Substitutions in a nanobody designed against a Sphingomonas DUF2147 protein

The target is a DUF2147 domain-containing protein from an unclassified Sphingomonas, possibly one domain of the full protein. Its site consists mostly of strand residues, both small and hydrophobic, bordered by largely polar loops. The binder is a 113-residue nanobody, and each chain is numbered sequentially rather than by an antibody scheme.

Target sequence: MRFLVLAASLVTAPALGQEAPAQPCARFAAFAPTKAPDLQGLWDFVMDAGPQLSRGYMAIGPIDGGWAGSLTPYSNNSLAIRSVTVDGTAVKLVVASREADVTFTGQLVEGGTMMCGTVAYHGGRIFPMIARHRPHLVYRPAG

Starting binder sequence: QVQLVESGGGLVQPGRSLRLSCAASGYDFEFFPMAWYRQAPGKQRELVASIFPGRYPEYADSVKGRFTISRDNGKNTVYLQMNSLKPEDTAVYYCNVIGTRYWGQGTQVTVSS

Predicted complex (target, then binder):
């Protein structure tokens, strides 16, 4: 599955006020939470990193009153998730990388079972990403 | 409150083995990556081994084939099995929840004849 390519609206060019790419996520059902979302568990992600997709999973759990964990691409090294913050439906992940932190900004959709948004890399590159909450946790040590 | 408590350090002769343990509490251990670091006198703290949920462990080149990191999610414990110890392995060993500020207090390992 691929995200739609971003088609940002450029009516005016606000320097720093660009929204998360809500337009690519409009195809998903809006989420109206009645209580704080529970982020615990595994999330399967797909990131559109240009000529090919990056797939993997995130393991997210509660720590110190918030959320954190790890992000594991199937084809690359695992990275720590320093924090996951949720404000209403807005979600922000801060992911540690060797050079600098990488940020996912997006929203919970589909009844809170999916995240949809974008990853901002160093140098300003932006990649669409979705993640789906896995209903059953399965860890597979590489064998 | 997050706590990490290391144990199992000691004084051993070269070629012997030790097993370090890090008992974790105060967070949902199974979702978090764990690491062992070490710091020898006058040196910077260096990564020894790491274990991410669902991945192979990774090791510093200097310990590959001799050290094994493992975890027991039922006991909230991460281990470091250290075989064929060398004087160069002498250090304080720390466990860490990767990506966070949480560290253990450390356990001393001394390898000396």

All structures and changes in binding described here are predictions, not measurements. Each mutant of the binder is made from, and compared with, the baseline, meaning the best design up to that point.

F32→T + F52→L is predicted to weaken binding greatly. In the starting design, the binder's F32 in CDR1 lies against target G61, I63, A68 and G69, while its F52 in CDR2 covers target S70, S78 and L79. The mutant cannot be placed on the target with confidence. Smaller side chains probably cover these patches less well than flat rings do, although the two effects cannot be separated. The baseline is unchanged.

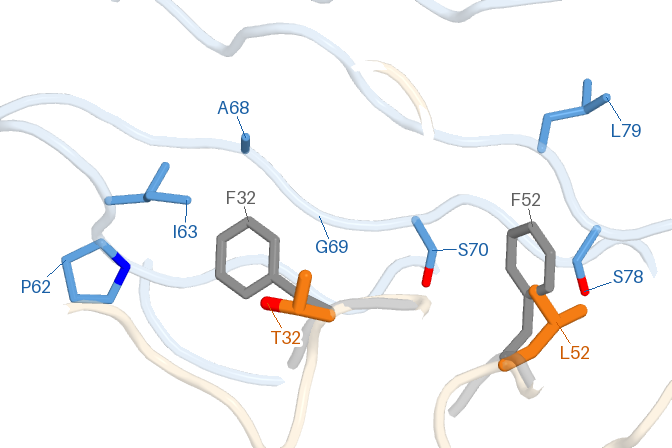
F32→T + F52→L laid onto the earlier design's pose, with old side chains in gray, new ones in orange, and target residues, including I63, A68, S70 and L79, in blue. Dashes in these pictures mark polar contacts in a single prediction; a bond that most other predictions lack is treated as absent in the text.

Y27→F, in CDR1, is predicted to strengthen binding. The ring rests against target I63 both before and after, so the contacts alone do not explain the gain. Removing the hydroxyl may suit this nonpolar neighbor. The mutant becomes the baseline.

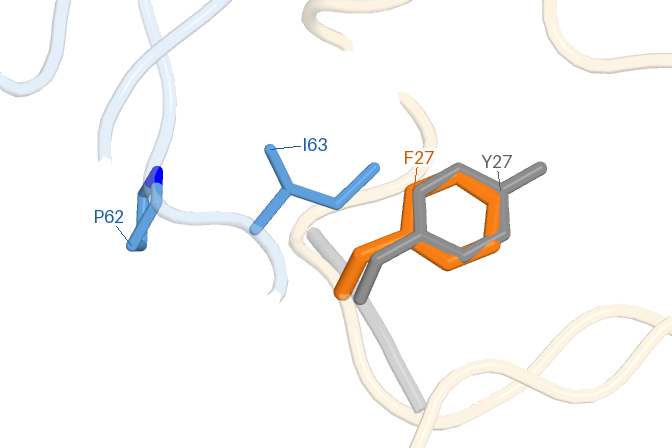
Y27→F with target P62 and I63.

R55→M + G99→S is predicted to be severely damaging. The binder's R55, in CDR2, packs against target T72 and hydrogen-bonds to target S78 and the backbone of P73 and N76. Its G99, in CDR3, only grazes target A80 and R82. No reliable pose emerges for the mutant. Methionine cannot supply arginine's hydrogen bonds, a plausible cause, but the serine may also contribute. Neither is kept.

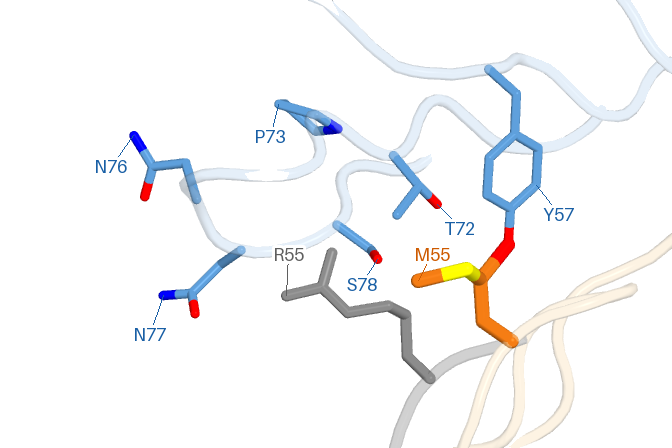
R55→M with target T72, P73, N76 and S78.

For D28→M, in CDR1, the prediction is stronger binding. Aspartate touches only target P62, whereas methionine also reaches target Q40, and a hydrogen bond forms between its backbone and that of P62. A longer, uncharged side chain seems better suited to lying along this edge of the site. M28 joins F27 in the baseline.

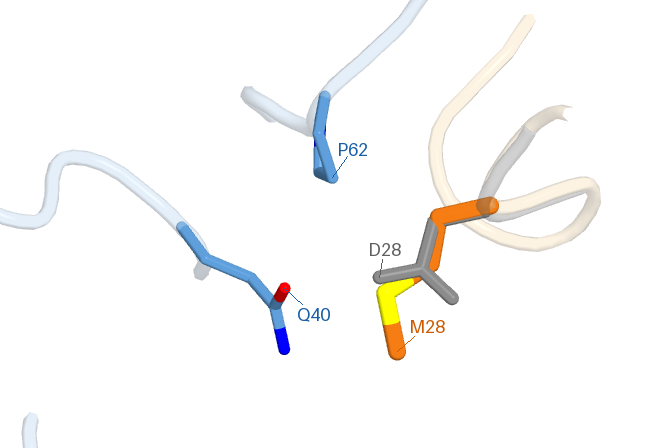
D28→M with target Q40 and P62.

R55→K is predicted to weaken binding. Lysine keeps the packing against target T72 and the hydrogen bond to the target's N76 backbone, but not the bonds to P73 and S78. The backbone bond from binder M28 to target P62 also disappears. Charge alone appears insufficient here, since a single amino group cannot span as many acceptors as arginine's guanidinium. The baseline retains arginine.

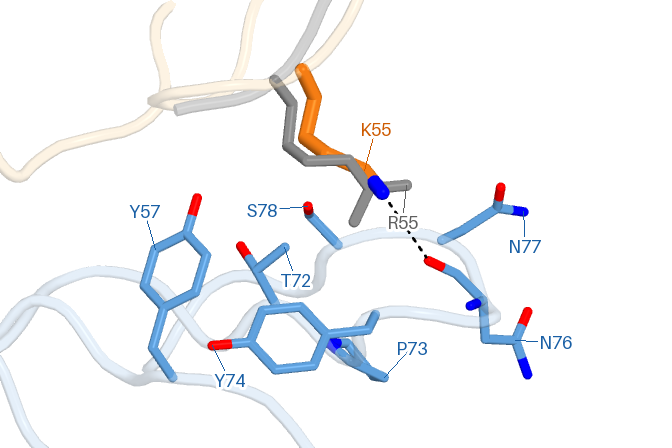
R55→K with target T72, P73, N76 and S78.

The pair P33→L + I98→G is predicted to be damaging. In CDR1, proline sits against target S70, while the leucine merely brushes target A80. Position 98, in CDR3, hardly meets A80 with either residue. Neighboring contacts rearrange: binder F31 gains backbone hydrogen bonding with target S70 but leaves target Q40, binder F52 reaches target N77, and binder F32 leaves target G61. The bond from binder M28 to target P62 is also lost. This suggests a shift in how CDR1 sits, which either substitution could cause. Both are discarded.

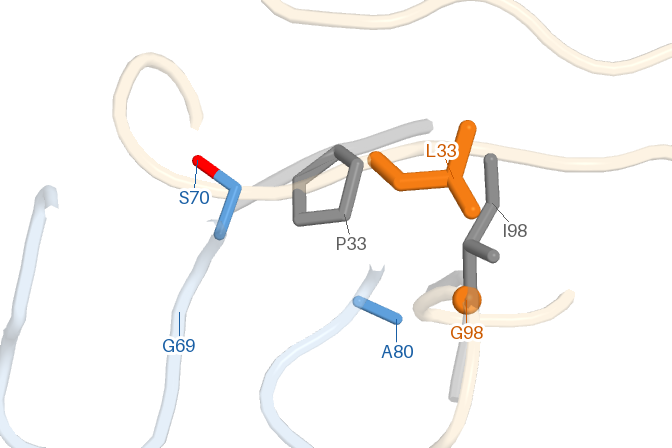
P33→L + I98→G with target G69, S70 and A80.

A large loss of binding is predicted for R55→L. Leucine touches only target S78, giving up the T72 contact and all of arginine's hydrogen bonds. Binder F31 shifts from target Q40 and G61 toward L42 and S70, and binder M28 loses its bond to target P62. Lysine, which keeps some hydrogen bonding, fares less badly, suggesting that this polar part of the target needs a long donor side chain. R55 stays.

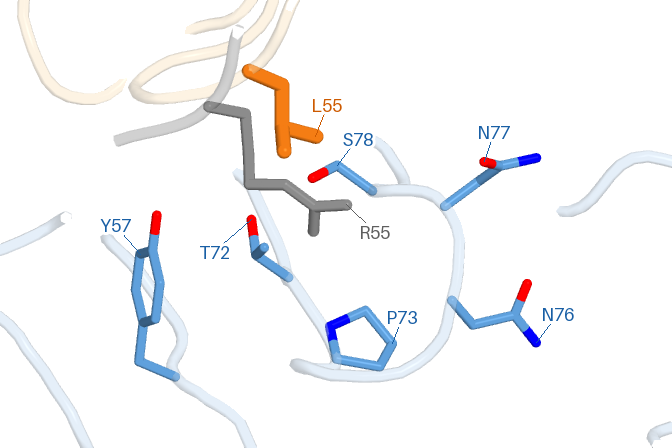
R55→L with target T72, P73, N76 and S78.

F31→L + Y102→H is predicted to be advantageous. In CDR1, leucine keeps the contacts with target G41, I60 and G61 but gives up Q40 and A59. In CDR3, histidine packs against target I63 and D64 and hydrogen-bonds to D64, just as tyrosine does. Binder M28 loses both its packing and its bond with target P62, and binder G99 loses a backbone bond to target R82. These losses do not account for an improvement, and neither substitution can be credited individually. Both enter the baseline.

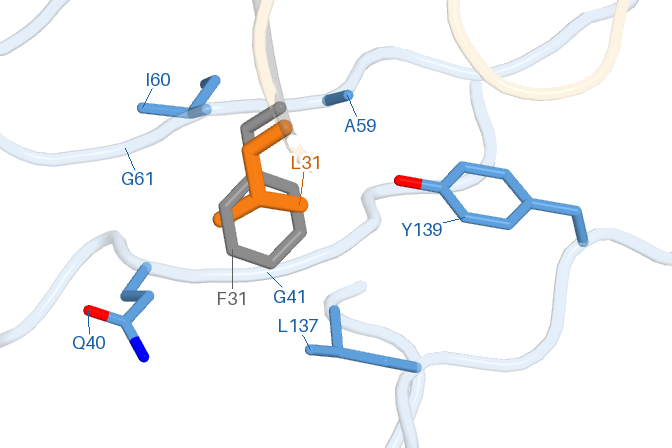
F31→L with target Q40, G41, A59, I60 and G61.

On its own, P33→L is predicted to weaken binding sharply. Leucine extends beyond proline's contact with target S70 to S78, L79 and A80, and binder E58 gains a hydrogen bond to target N77. However, binder L31 separates from target G41 and I60, and binder F52 from target S70. Both mutants with leucine at 33 disturb nearby contacts, so the compact, rigid proline may help seat its neighbors. Proline is retained.

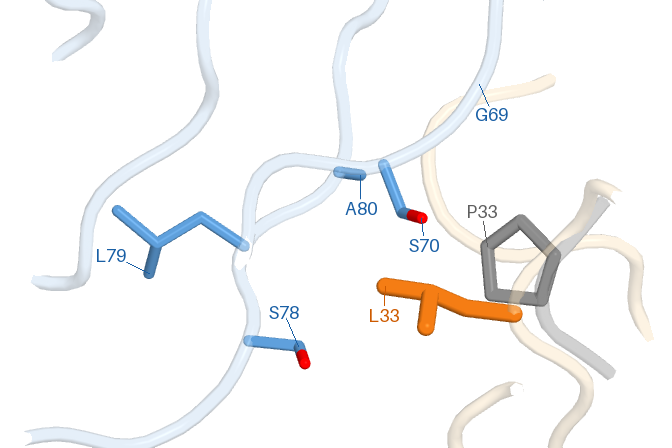
P33→L with target S70, S78, L79 and A80.

With G99→A, binding is predicted to weaken. Like glycine, alanine makes only marginal contact with target A80 and R82, while binder R55 loses its hydrogen bond to target S78. The local contacts offer little explanation, though CDR3 may depend on glycine's backbone freedom. The baseline stands.

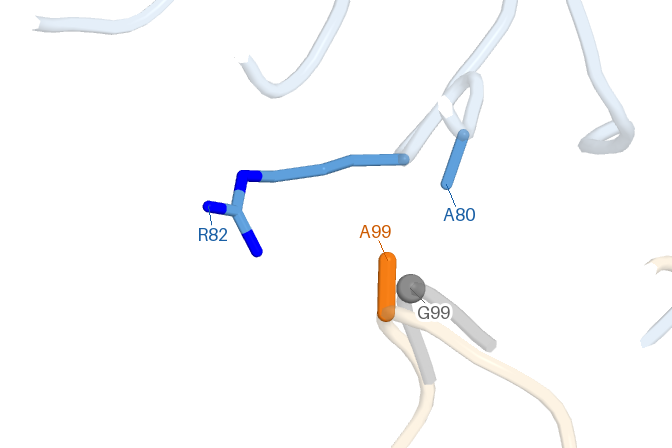
G99→A with target A80 and R82.

G54→D, in CDR2, is predicted to be highly damaging. The glycine backbone hydrogen-bonds to target Y57. Aspartate loses that bond and instead presses against target Y57 and Y139. A side chain here probably obstructs the close approach of the backbone, and a charge is likely to sit poorly against two aromatic rings. It is not adopted.

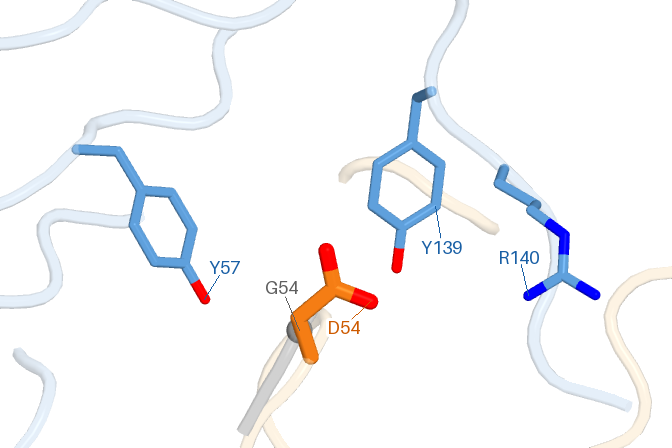
G54→D with target Y57, Y139 and R140.

L31→F + R55→K is predicted to weaken binding. The restored phenylalanine adds target Q40, A59 and L137 to leucine's contacts, and binder M28 again touches target P62. Lysine, however, keeps only the packing against target T72 and makes no hydrogen bonds. Because R55→K alone is unfavorable on an earlier baseline, it could explain the result, leaving the preference at 31 unresolved. L31 and R55 remain.

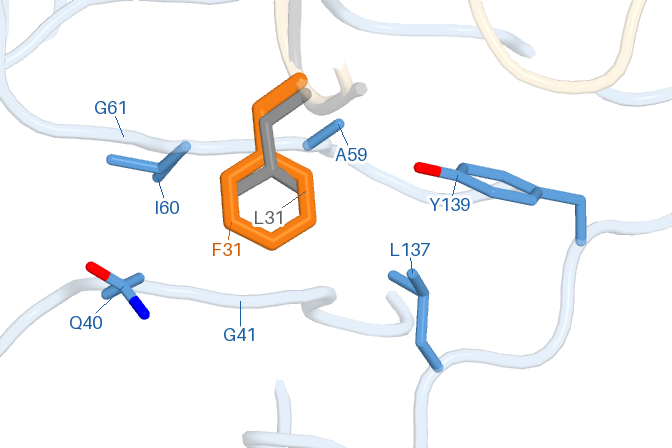
L31→F with target Q40, G41, A59, I60, G61 and L137.

The prediction for G99→I is much weaker binding. Where glycine skims target A80 and R82, isoleucine packs against target A68, and binder L31 loses target I60. The penalty exceeds that of alanine, consistent with a position that has little room or needs a flexible backbone. Glycine is kept.

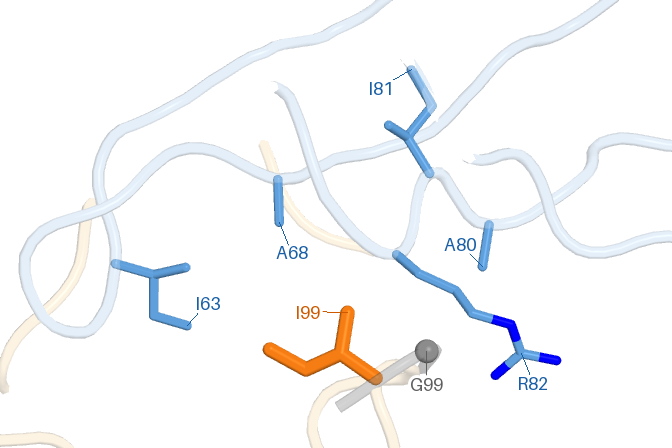
G99→I with target A68, A80 and R82.

F52→Q + G54→L is predicted to damage binding severely. Glutamine keeps the contact with target S78 but not those with S70 and L79. Leucine touches target Y57 without glycine's backbone hydrogen bond. Binder E30 gains packing against target Y139, while binder R55 loses its bond to target S78. Either substitution could be responsible, but leucine and aspartate at 54 forfeit the same bond, pointing to bulk as a shared problem. Neither is carried forward.

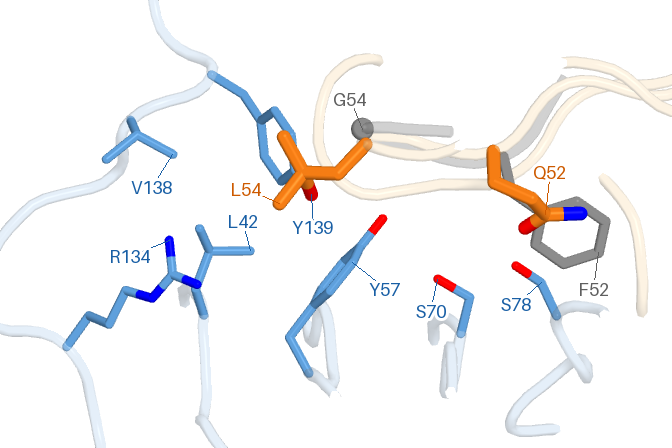
F52→Q + G54→L with target Y57, S70, S78 and Y139.

Weaker binding is predicted for E30→S + R55→K. In CDR1, glutamate takes part in a backbone hydrogen bond with target Y139, which serine scarcely reaches. Lysine again packs against target T72 without any of arginine's hydrogen bonds. The lysine could account for the loss, so the serine's own effect is uncertain. The baseline does not change.

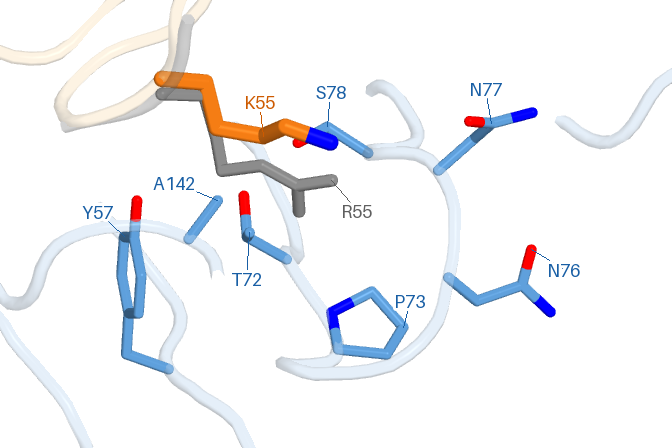
R55→K with target T72, P73, N76 and S78.

The best design overall carries Y27→F + D28→M + F31→L + Y102→H. It is predicted to bind much more strongly than the starting design, and its interface is modelled with confidence.

Final binder sequence: QVQLVESGGGLVQPGRSLRLSCAASGFMFELFPMAWYRQAPGKQRELVASIFPGRYPEYADSVKGRFTISRDNGKNTVYLQMNSLKPEDTAVYYCNVIGTRHWGQGTQVTVSS

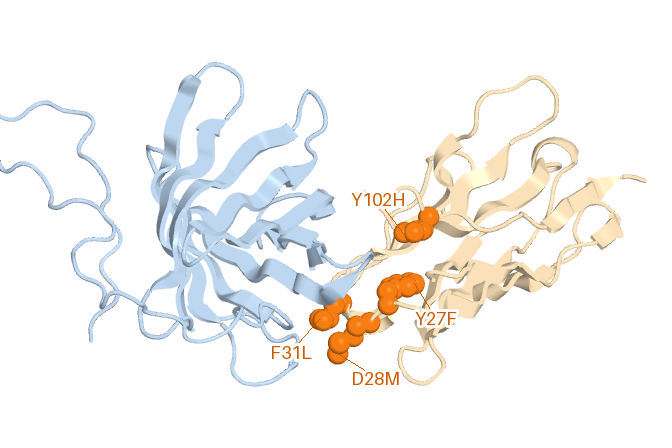
The final complex, with the target in pale blue, the binder in pale orange and the side chains that differ from the start as orange spheres.

The predictions favor a binder that covers the target's strands with nonpolar side chains and meets its loops with hydrogen bonds. Target I63 gathers the binder's V2, F27, F32 and H102, with phenylalanine preferred to tyrosine at 27. Methionine is preferred to aspartate at binder position 28, beside target Q40. Binder L31, over target G41, I60 and G61, and H102, bonded to target D64, are supported as a pair. The binder's rings at 32 and 52 appear worth keeping, although each is replaced only alongside another substitution.

The clearest predicted preferences are for arginine at binder position 55, bonding to target P73, N76 and S78; glycine at 54, with its backbone close to target Y57; proline at 33, against target S70; and glycine at 99. The binder's P53 and E30 add backbone hydrogen bonds with target Y57 and Y139, respectively. The changes to avoid are replacing R55, even with lysine, and adding bulk at binder positions 33, 54 or 99, where any new contacts come at the expense of existing ones.